Sequence changes at a minibinder interface with a YybH family protein

The target is a YybH family protein from Rhodobacterales, possibly one domain of it.

Target sequence: MKLMTTLATAFLLSPLASFADGHQAELEAELLAFNDRFNAYAEAHDVDGIVSLYGEESLWIAPKTPPAPAPVLARQTFSFLVANEGSISHTVDHLTISDDGTQAVMIGDAIVLVEKAGLDFTGTYLFVLEKEGDTWEIVADMFNQHVEE

Starting minibinder sequence: SEELVLFLYFLLNLEGVPYEDSEILIAEFEEAEEEEEEEFDDDDDDDEDDEFLYRLYDIFIAALRERVGDDEDVDIEKIRARFEKYIENLRRQ

The two are predicted to dock like this:
């Protein structure tokens, strides 16, 4: 009786712990791959690709302003970058995943250069992401600019 | 032009002009751009291209001051300086 109960307990603890560790690492890899896709779309000047990363109801939160529709603002912003041979890239400095694996917060630097417009700055972006089925999408994009010295 | 409009959207967003104000400003700018194109001669004259751009600049900055000039959170002089620099960069091409 005790020996059979011990084996069942060990089985439940071992597989569940291993599955939880593997699932967390898998989610982290998915989110890092999401950032790689963002940067790849930006480098390819693929505005449709970049905009596709945003949820239809997602919010764009620029400094000092109320939230606005992110699909609209993202298309305008990235179309400007493309039209002016500008560049943007994101780093991933902080990544937090909810316990149930359905939400994440991604924070990093947004590095922007548009020589034609005299724009050369770094800011911080914050993505709130939700997992829809097998894919992640941005549900909120908040950002600022670092002070220039 | 389409390039100018995209630049102004980006600049207004970067400098914290609310989206609703930006839509109105851009609509007014597009109307002014259309009217100024009708007044300018299409003859090949580089000085007229500079005049056209600076007239659009003046019209836009005046509209900007009127719409958001009382908003303490909008740095109109920073917007003006960046737009002027963009025009100067276009002249060098």
């Amino acid at each position: 009786m005790k020996l059979m109960t011990t084996l069942a307990t060990a089985f439940l603890l071992s597989p569940l712990a291993s599955f939880a560790d593997g699932h967390q690492a898998e989610l982290e890899a998915e989110l890092l791959a999401f950032n790689d896709r963002f940067n790849a779309y930006a480098e390819a000047h693929d505005v449709d690709g970049i905009v596709s990363l945003y949820g239809e109801e997602s919010l764009w939160i620029a400094p000092k302003t109320p939230p606005a529709p992110a699909p609209v603002l993202a298309r305008q912003t990235f179309s400007f970058l493309v039209a002016n041979e500008g560049s943007i890239s994101h780093t991933v400095d902080h990544l937090t995943i909810s316990d149930d694996g359905t939400q994440a917060v991604m924070i990093g630097d947004a590095i922007v250069l548009v020589e034609k417009a005299g724009l050369d700055f770094t800011g911080t972006y914050l993505f709130v992401l939700e997992k829809e089925g097998d894919t992640w999408e941005i549900v909120a994009d908040m950002f600022n600019q670092h002070v220039e010295e | 032009s389409e390039e100018l409009v995209l630049f102004l959207y980006f600049l207004l967003n970067l400098e914290g002009v609310p989206y609703e104000d930006s839509e109105i400003l851009i609509a007014e700018f597009e109307e002014a751009e259309e009217e100024e194109e009708e007044e300018f001669d299409d003859d090949d004259d580089d000085d007229e291209d500079d005049e056209f751009l600076y007239r659009l600049y003046d019209i836009f900055i005046a509209a900007l001051r009127e719409r958001v000039g009382d908003d303490e959170d909008v740095d109109i002089e920073k917007i003006r300086a960046r737009f002027e620099k963009y025009i100067e960069n276009l002249r060098r091409q």

Every structure and every outcome described here is computed, the effect of each change being read from a structure prediction model's own judgement of the interface and not from any measurement.

The first mutant carries a single edit in helix 4 of the binder, R82F. Computed binding goes down by a large margin, so the starting design remains the best design so far. In that design, the binder's R82 lies against the target's L119. With phenylalanine there, the model no longer places the binder with confidence, and no new contact can be read. Phenylalanine is greasy enough to suit a leucine, but it gives up arginine's positive charge and its long, flexible chain. That loss is a likely reason for the drop, though the contacts alone do not prove it.

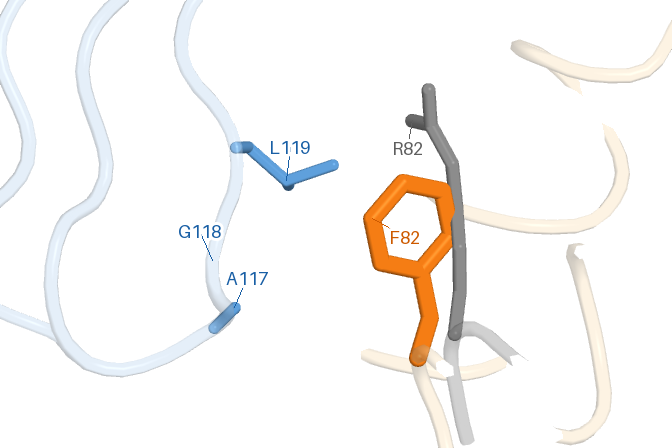
Close-up of R82F, with the old side chain in gray, the new one in orange and the target's A117, G118 and L119 in blue. The close-ups each come from a single predicted structure, whose polar contacts are dashed; the text goes by what most predictions agree on, which may be fewer bonds.

The next mutant changes helix 1 of the binder with L14P. Its computed binding also goes down sharply, and the edit is dropped. L14 sits against the target's F121 and Q145, a greasy ring beside a polar side chain. Proline leaves the model without a settled placement of the binder. Since proline fits poorly inside a helix, the edit probably disturbs helix 1 itself as well as removing the leucine side chain.

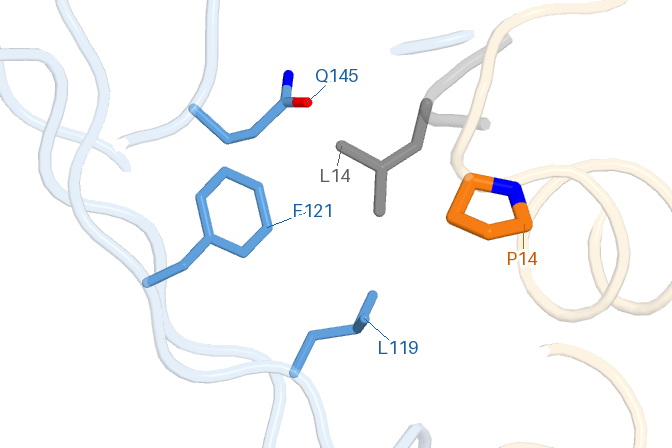
Close-up of L14P, laid onto the earlier design's pose, with the target's L119, F121 and Q145.

Three edits come together in E3P/N13P/V17K, the first two in helix 1 and the third in the loop after it. Computed binding goes down by a large margin, and none of the three is kept. In the best design so far, the binder's N13 hydrogen-bonds to the target's W60. E3 has only slight contact with the target's A83 and N84, and V17 only slight contact with its T65. The mutant has no reliable pose in which to look for replacements. Two prolines in one helix are a plausible cause, but the mutant cannot show how much each edit contributes.

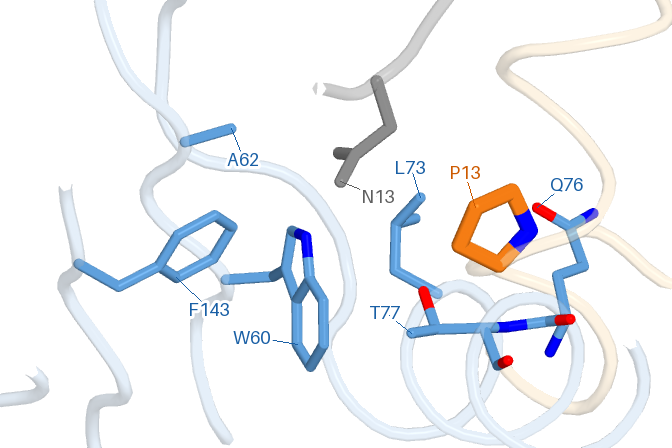
Close-up of N13P, laid onto the earlier design's pose, with the target's W60, A62, L73, Q76, T77 and F143.

R82Y returns to the helix 4 position that faces the target's L119. Here computed binding goes down, though less steeply than with R82F, and arginine stays. The model is again unsure where the binder sits, so the tyrosine's contacts remain unknown. Tyrosine is aromatic like phenylalanine but carries a polar hydroxyl. The order of the three residues, arginine over tyrosine over phenylalanine, would fit a position that prefers a polar or charged end, although two substitutions are thin evidence.

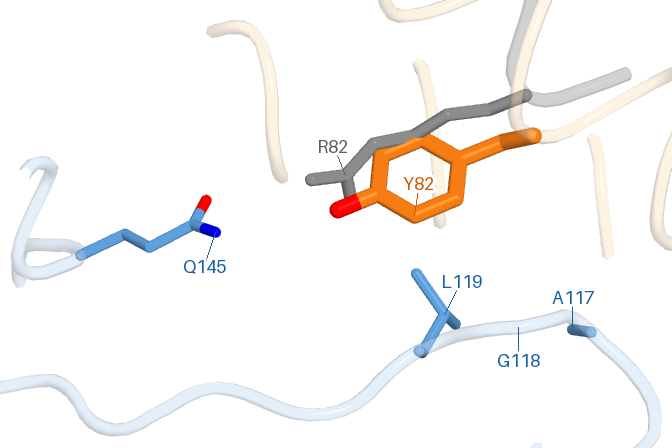
Close-up of R82Y, with the target's A117, G118, L119 and Q145.

Also in helix 4, Y86L replaces a tyrosine with a leucine. Computed binding goes down by a large margin, and the best design so far is unchanged. The binder's Y86 does two things in the model: it hydrogen-bonds to the target's N84, and it lies against N84 and A117. Leucine could still offer a greasy surface to the alanine, but its side chain cannot form a hydrogen bond, and no dependable pose emerges. The loss of that bond, together with the aromatic ring, probably accounts for much of the fall.

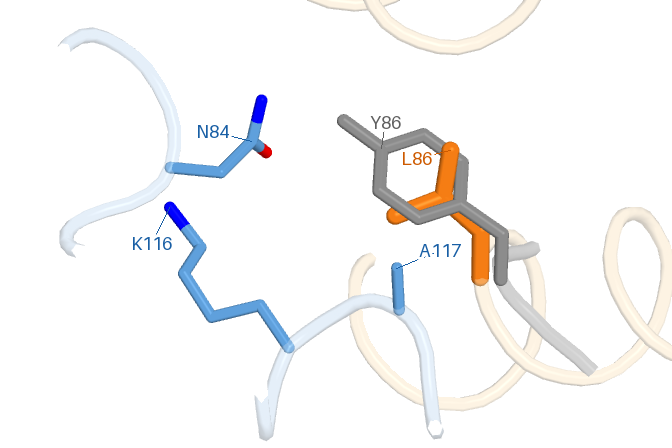
Close-up of Y86L, with the target's N84, K116 and A117.

The mutant Y9T/F10Y/N13I alters three helix 1 residues at once. Computed binding goes down, and all three edits are set aside. Before the change, the binder's Y9 rests on the target's Q76, F10 reaches T77, F80 and L119, and N13 hydrogen-bonds to W60. Afterwards the model gives no trustworthy placement. Isoleucine cannot keep the hydrogen bond that N13 makes, and the added hydroxyl of F10Y may sit badly among greasy target residues, but the three effects cannot be separated.

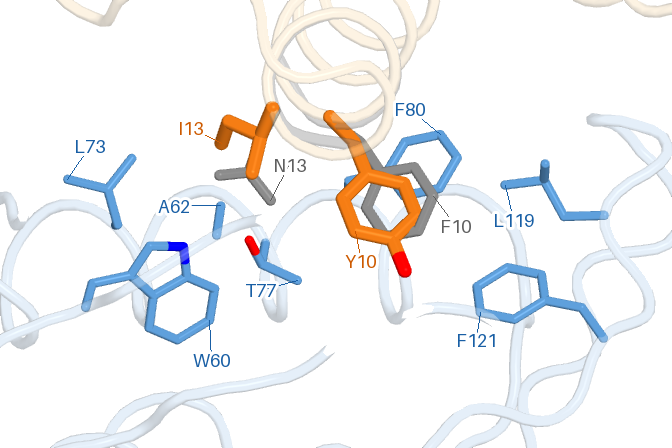
Close-up of F10Y and N13I, with the target's W60, A62, L73, T77, F80, L119 and F121.

L6I makes a small change near the start of helix 1. Computed binding goes down, and leucine is retained. The binder's L6 packs against the target's S79 and F80. Isoleucine is just as greasy and has the same number of atoms, yet the model loses confidence in the pose. The remaining difference is shape, since isoleucine branches closer to the backbone, so the fit against S79 and F80 may be a tight one.

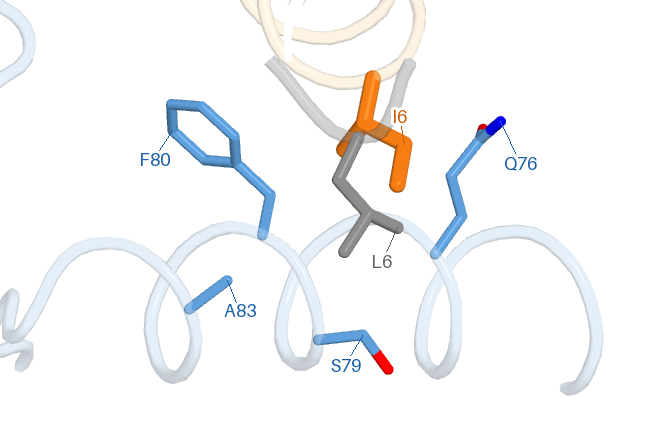
Close-up of L6I, with the target's Q76, S79, F80 and A83.

L14R revisits the middle of helix 1 with a charged residue. Computed binding goes up, and this mutant becomes the best design so far, carrying R14 forward. Where the binder's L14 touched the target's F121 and Q145, R14 lies along F121 and F143. Arginine's long side chain can lie flat on aromatic rings, and its positive charge is attracted to their faces, which probably suits this pair of phenylalanines better than the shorter leucine does.

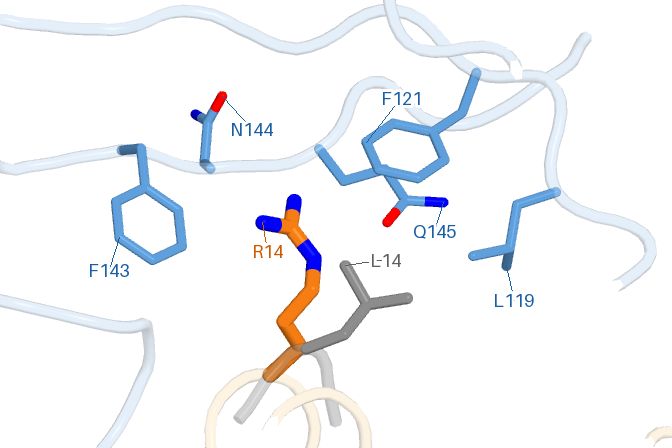
Close-up of L14R, with the target's L119, F121, F143, N144 and Q145.

On that new background, Y9E puts an acidic residue in helix 1. Computed binding stays about the same, so the edit is not adopted. The binder's E9 still rests on the target's Q76, as Y9 did. Elsewhere in the model, the binder's K78 gains a salt bridge with the target's E148, while F10 loses its contact with F121. Glutamine is polar and can sit beside either side chain, which may be why the exchange makes so little difference.

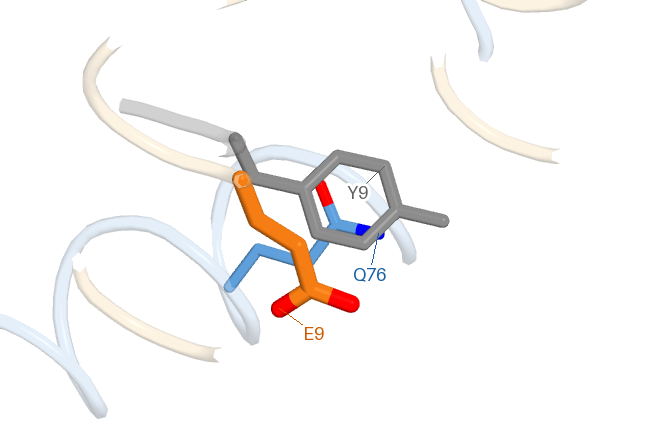
Close-up of Y9E, with the target's Q76.

F7K/Y9D/R14K combines three edits along helix 1. Computed binding goes down by a large margin, and the best design so far keeps F7, Y9 and R14. Those residues meet the target's F80, Q76, and F121 with F143, respectively. None of the replacements can be placed with confidence. Exchanging F7, a greasy ring set against another ring, for a charged lysine is the most obvious mismatch, but the mutant does not isolate it from the other two edits.

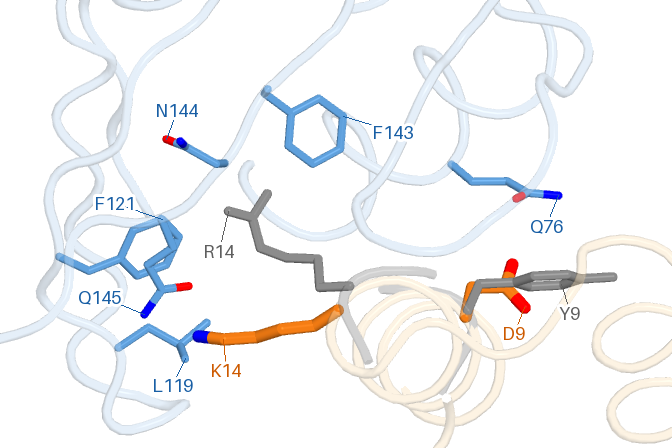
Close-up of Y9D and R14K, laid onto the earlier design's pose, with the target's Q76, L119, F121, F143, N144 and Q145.

Y9N places a smaller, uncharged polar residue at position 9. There is no real change in computed binding, and tyrosine remains. The modelled contacts shift just as they do with Y9E: N9 stays on the target's Q76, the binder's K78 pairs with E148, and F10 gives up F121. Tyrosine, glutamate and asparagine differ widely in size and charge, so the position appears tolerant when it is changed alone.

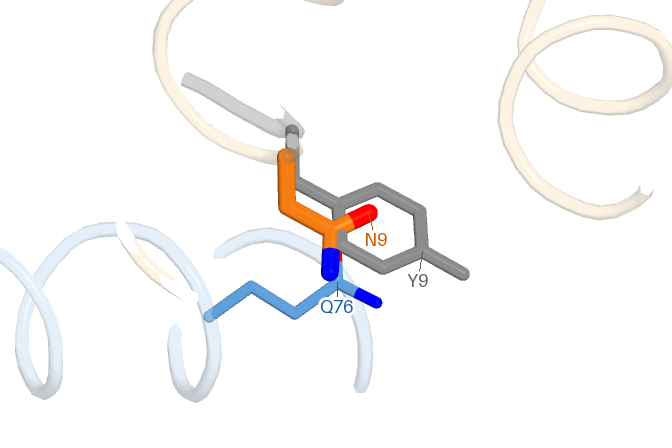
Close-up of Y9N, with the target's Q76.

With R14W, the helix 1 arginine gives way to a large aromatic residue. Computed binding goes down, and R14 is kept. The binder's W14 still packs on the target's F121 but exchanges F143 for Q145. Y86 gains a contact with K116, and F10 loses one with F121. Tryptophan is big and aromatic, but it has no positive charge to set against the two phenylalanine rings, which may be what the model misses.

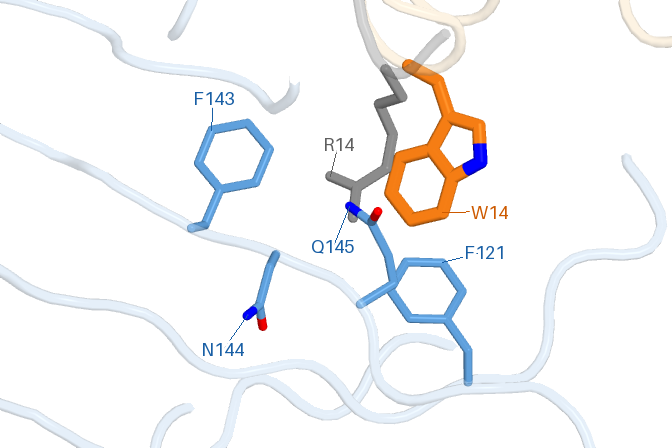
Close-up of R14W, with the target's F121, F143, N144 and Q145.

L6A trims the helix 1 leucine down to a single methyl group. Computed binding goes down steeply, and L6 stays in place. The leucine's contact with the target's S79 and F80 has no readable successor, because the pose is no longer confident. Alanine is too small to cover the same greasy surface, a simple explanation that agrees with a larger loss here than for L6I.

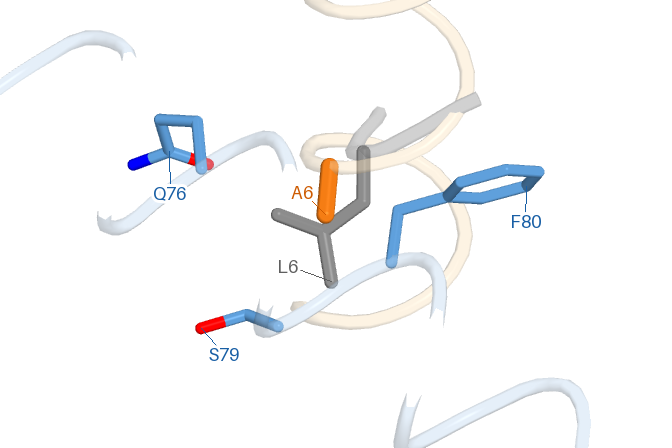
Close-up of L6A, with the target's Q76, S79 and F80.

F7Y adds only a hydroxyl to the neighboring phenylalanine. Computed binding goes down, and the edit is not carried forward. This is despite a seemingly richer set of contacts: the binder's Y7 keeps the target's F80 and adds A117, K78 pairs with E148, and R82 pairs with E149. Only F10's contact with F121 is lost. The contacts therefore do not explain the result, though a polar hydroxyl in a greasy spot may carry a cost they do not show.

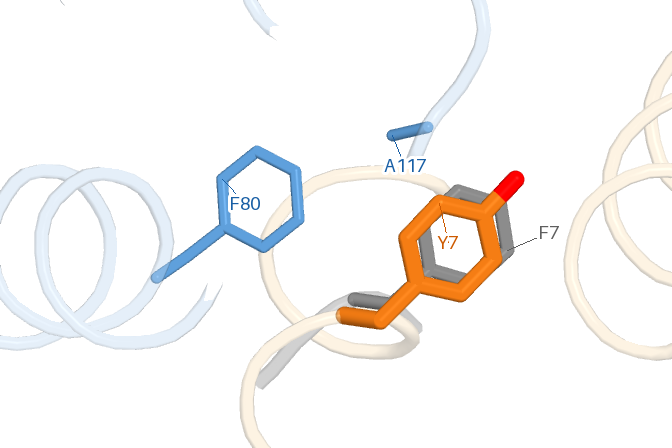
Close-up of F7Y, with the target's F80 and A117.

F7V keeps position 7 greasy but makes it smaller. Computed binding goes down by a large margin, leaving the best design so far as it was. The binder's F7 sits on the target's F80, and with valine the model cannot settle on a pose. Valine has neither the reach nor the aromatic ring of phenylalanine, so it probably leaves F80 poorly covered.

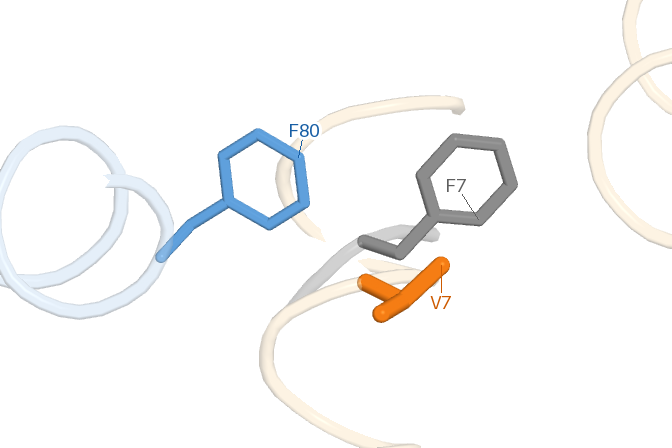
Close-up of F7V, with the target's F80.

N89L turns to the far end of helix 4. Computed binding goes up, and the mutant becomes the best design so far, with L89 now joining R14. In the design it replaces, N89 makes only marginal contact with the target's K116, A117 and G118. L89 packs on A117, and the binder's E3 gains a contact with N84. A greasy side chain is a natural partner for an alanine, which probably makes better use of this position than a polar one with little to hold.

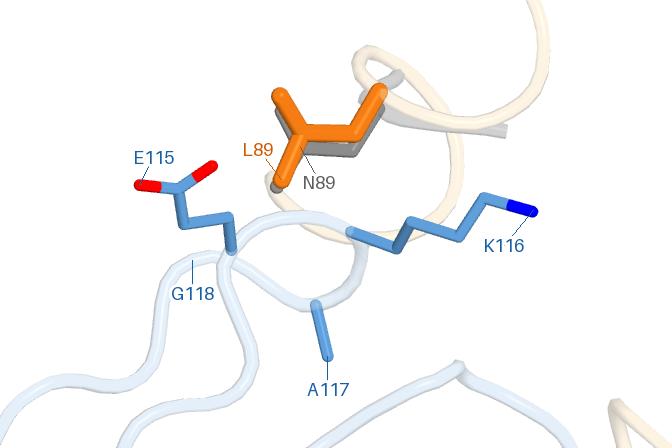
Close-up of N89L, with the target's E115, K116, A117 and G118.

Y9E/V68M/E84R brings back a familiar helix 1 edit alongside one in helix 3 and one in helix 4. Computed binding goes up, and all three edits are carried forward. E9 keeps to the target's Q76, as Y9 did. Neither position 68 nor position 84 has a steady target contact before or after. P18 of the binder gains the target's P66, while E3 loses N84 and F10 loses F121. Y9E alone made no real difference on an earlier background, so the gain may depend on the other two edits or on the combination. The contacts do not settle which.

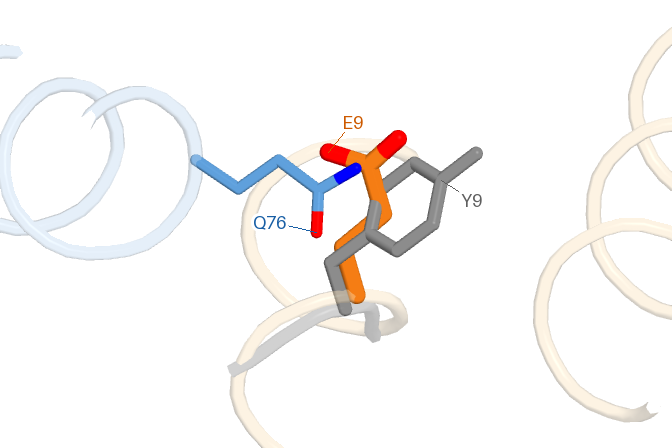
Close-up of Y9E, with the target's Q76.

E3K/Y19F/I26V changes one residue in helix 1 and two in helix 2. Computed binding goes up, and the three edits enter the best design so far. The binder's E3 made only slight contact with the target's A83 and N84, whereas K3 packs on A83. F19 keeps every target neighbor that Y19 had: A68, P69, V72 and L73. Position 26 has no steady target contact either way, and Y86 gains packing on N84. Dropping a hydroxyl among mostly greasy neighbors is reasonable chemistry for Y19F, but no single edit can be given the credit.

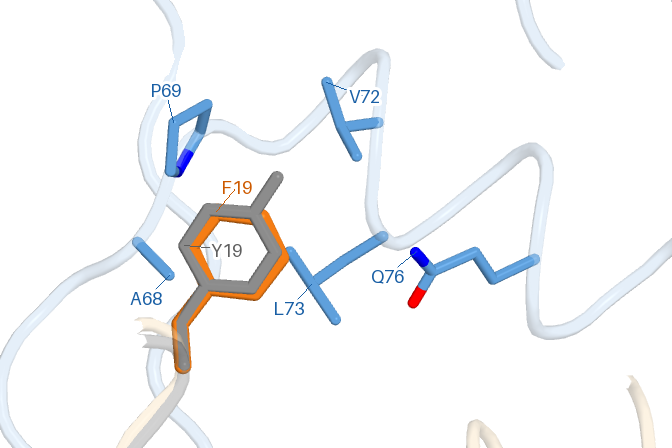
Close-up of Y19F, with the target's A68, P69, V72, L73 and Q76.

This last mutant is the overall best. It carries E3K, Y9E, L14R, Y19F, I26V, V68M, E84R and N89L, and its computed binding is far above that of the starting design, with a confidently predicted interface.

Final minibinder sequence: SEKLVLFLEFLLNREGVPFEDSEILVAEFEEAEEEEEEEFDDDDDDDEDDEFLYRLYDIFIAALRERMGDDEDVDIEKIRARFRKYIELLRRQ

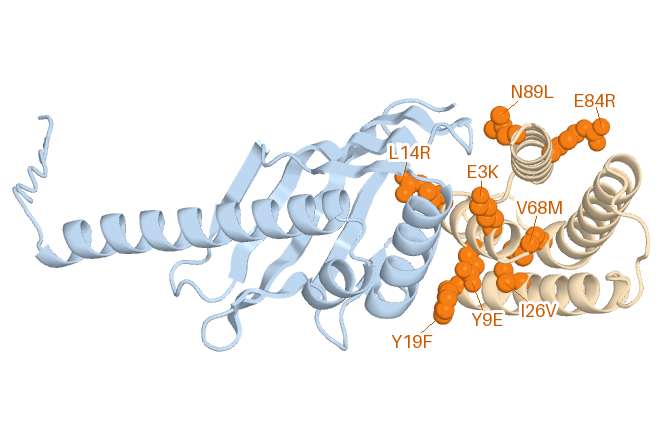
The whole final complex, with the target in pale blue, the binder in pale orange and the side chains that differ from the start as orange spheres.

Taken together, the predictions favor a binder whose helix 1 presents a well-fitted greasy face to the target. Position 6 calls for leucine against S79 and F80, and position 7 for phenylalanine against F80; every replacement tried there lowers computed binding, alone or in company. At position 14, arginine beside F121 and F143 is favored over leucine and tryptophan. F10 and N13, which meet the T77, F80 and L119 patch and W60, look worth keeping, but they were changed only in groups.

In helix 4, the predictions favor tyrosine at position 86, where it can both hydrogen-bond to N84 and pack, and leucine at position 89 against A117. They also favor arginine at position 82 over either aromatic residue, although R82 has no listed contact in the final model, so its role remains uncertain. Position 9, over Q76, is permissive. Lysine at position 3 and phenylalanine at position 19 are promising, but each arrived with other edits.

What the predictions advise against is shrinking or reshaping the greasy residues at 6 and 7, adding polarity at 7, and removing the hydrogen-bonding tyrosine at 86. Proline within helix 1 is also best avoided. Extra contacts alone are a poor guide: the salt bridge between the binder's K78 and the target's E148 appears in the final model, but also in mutants that gain nothing or lose ground.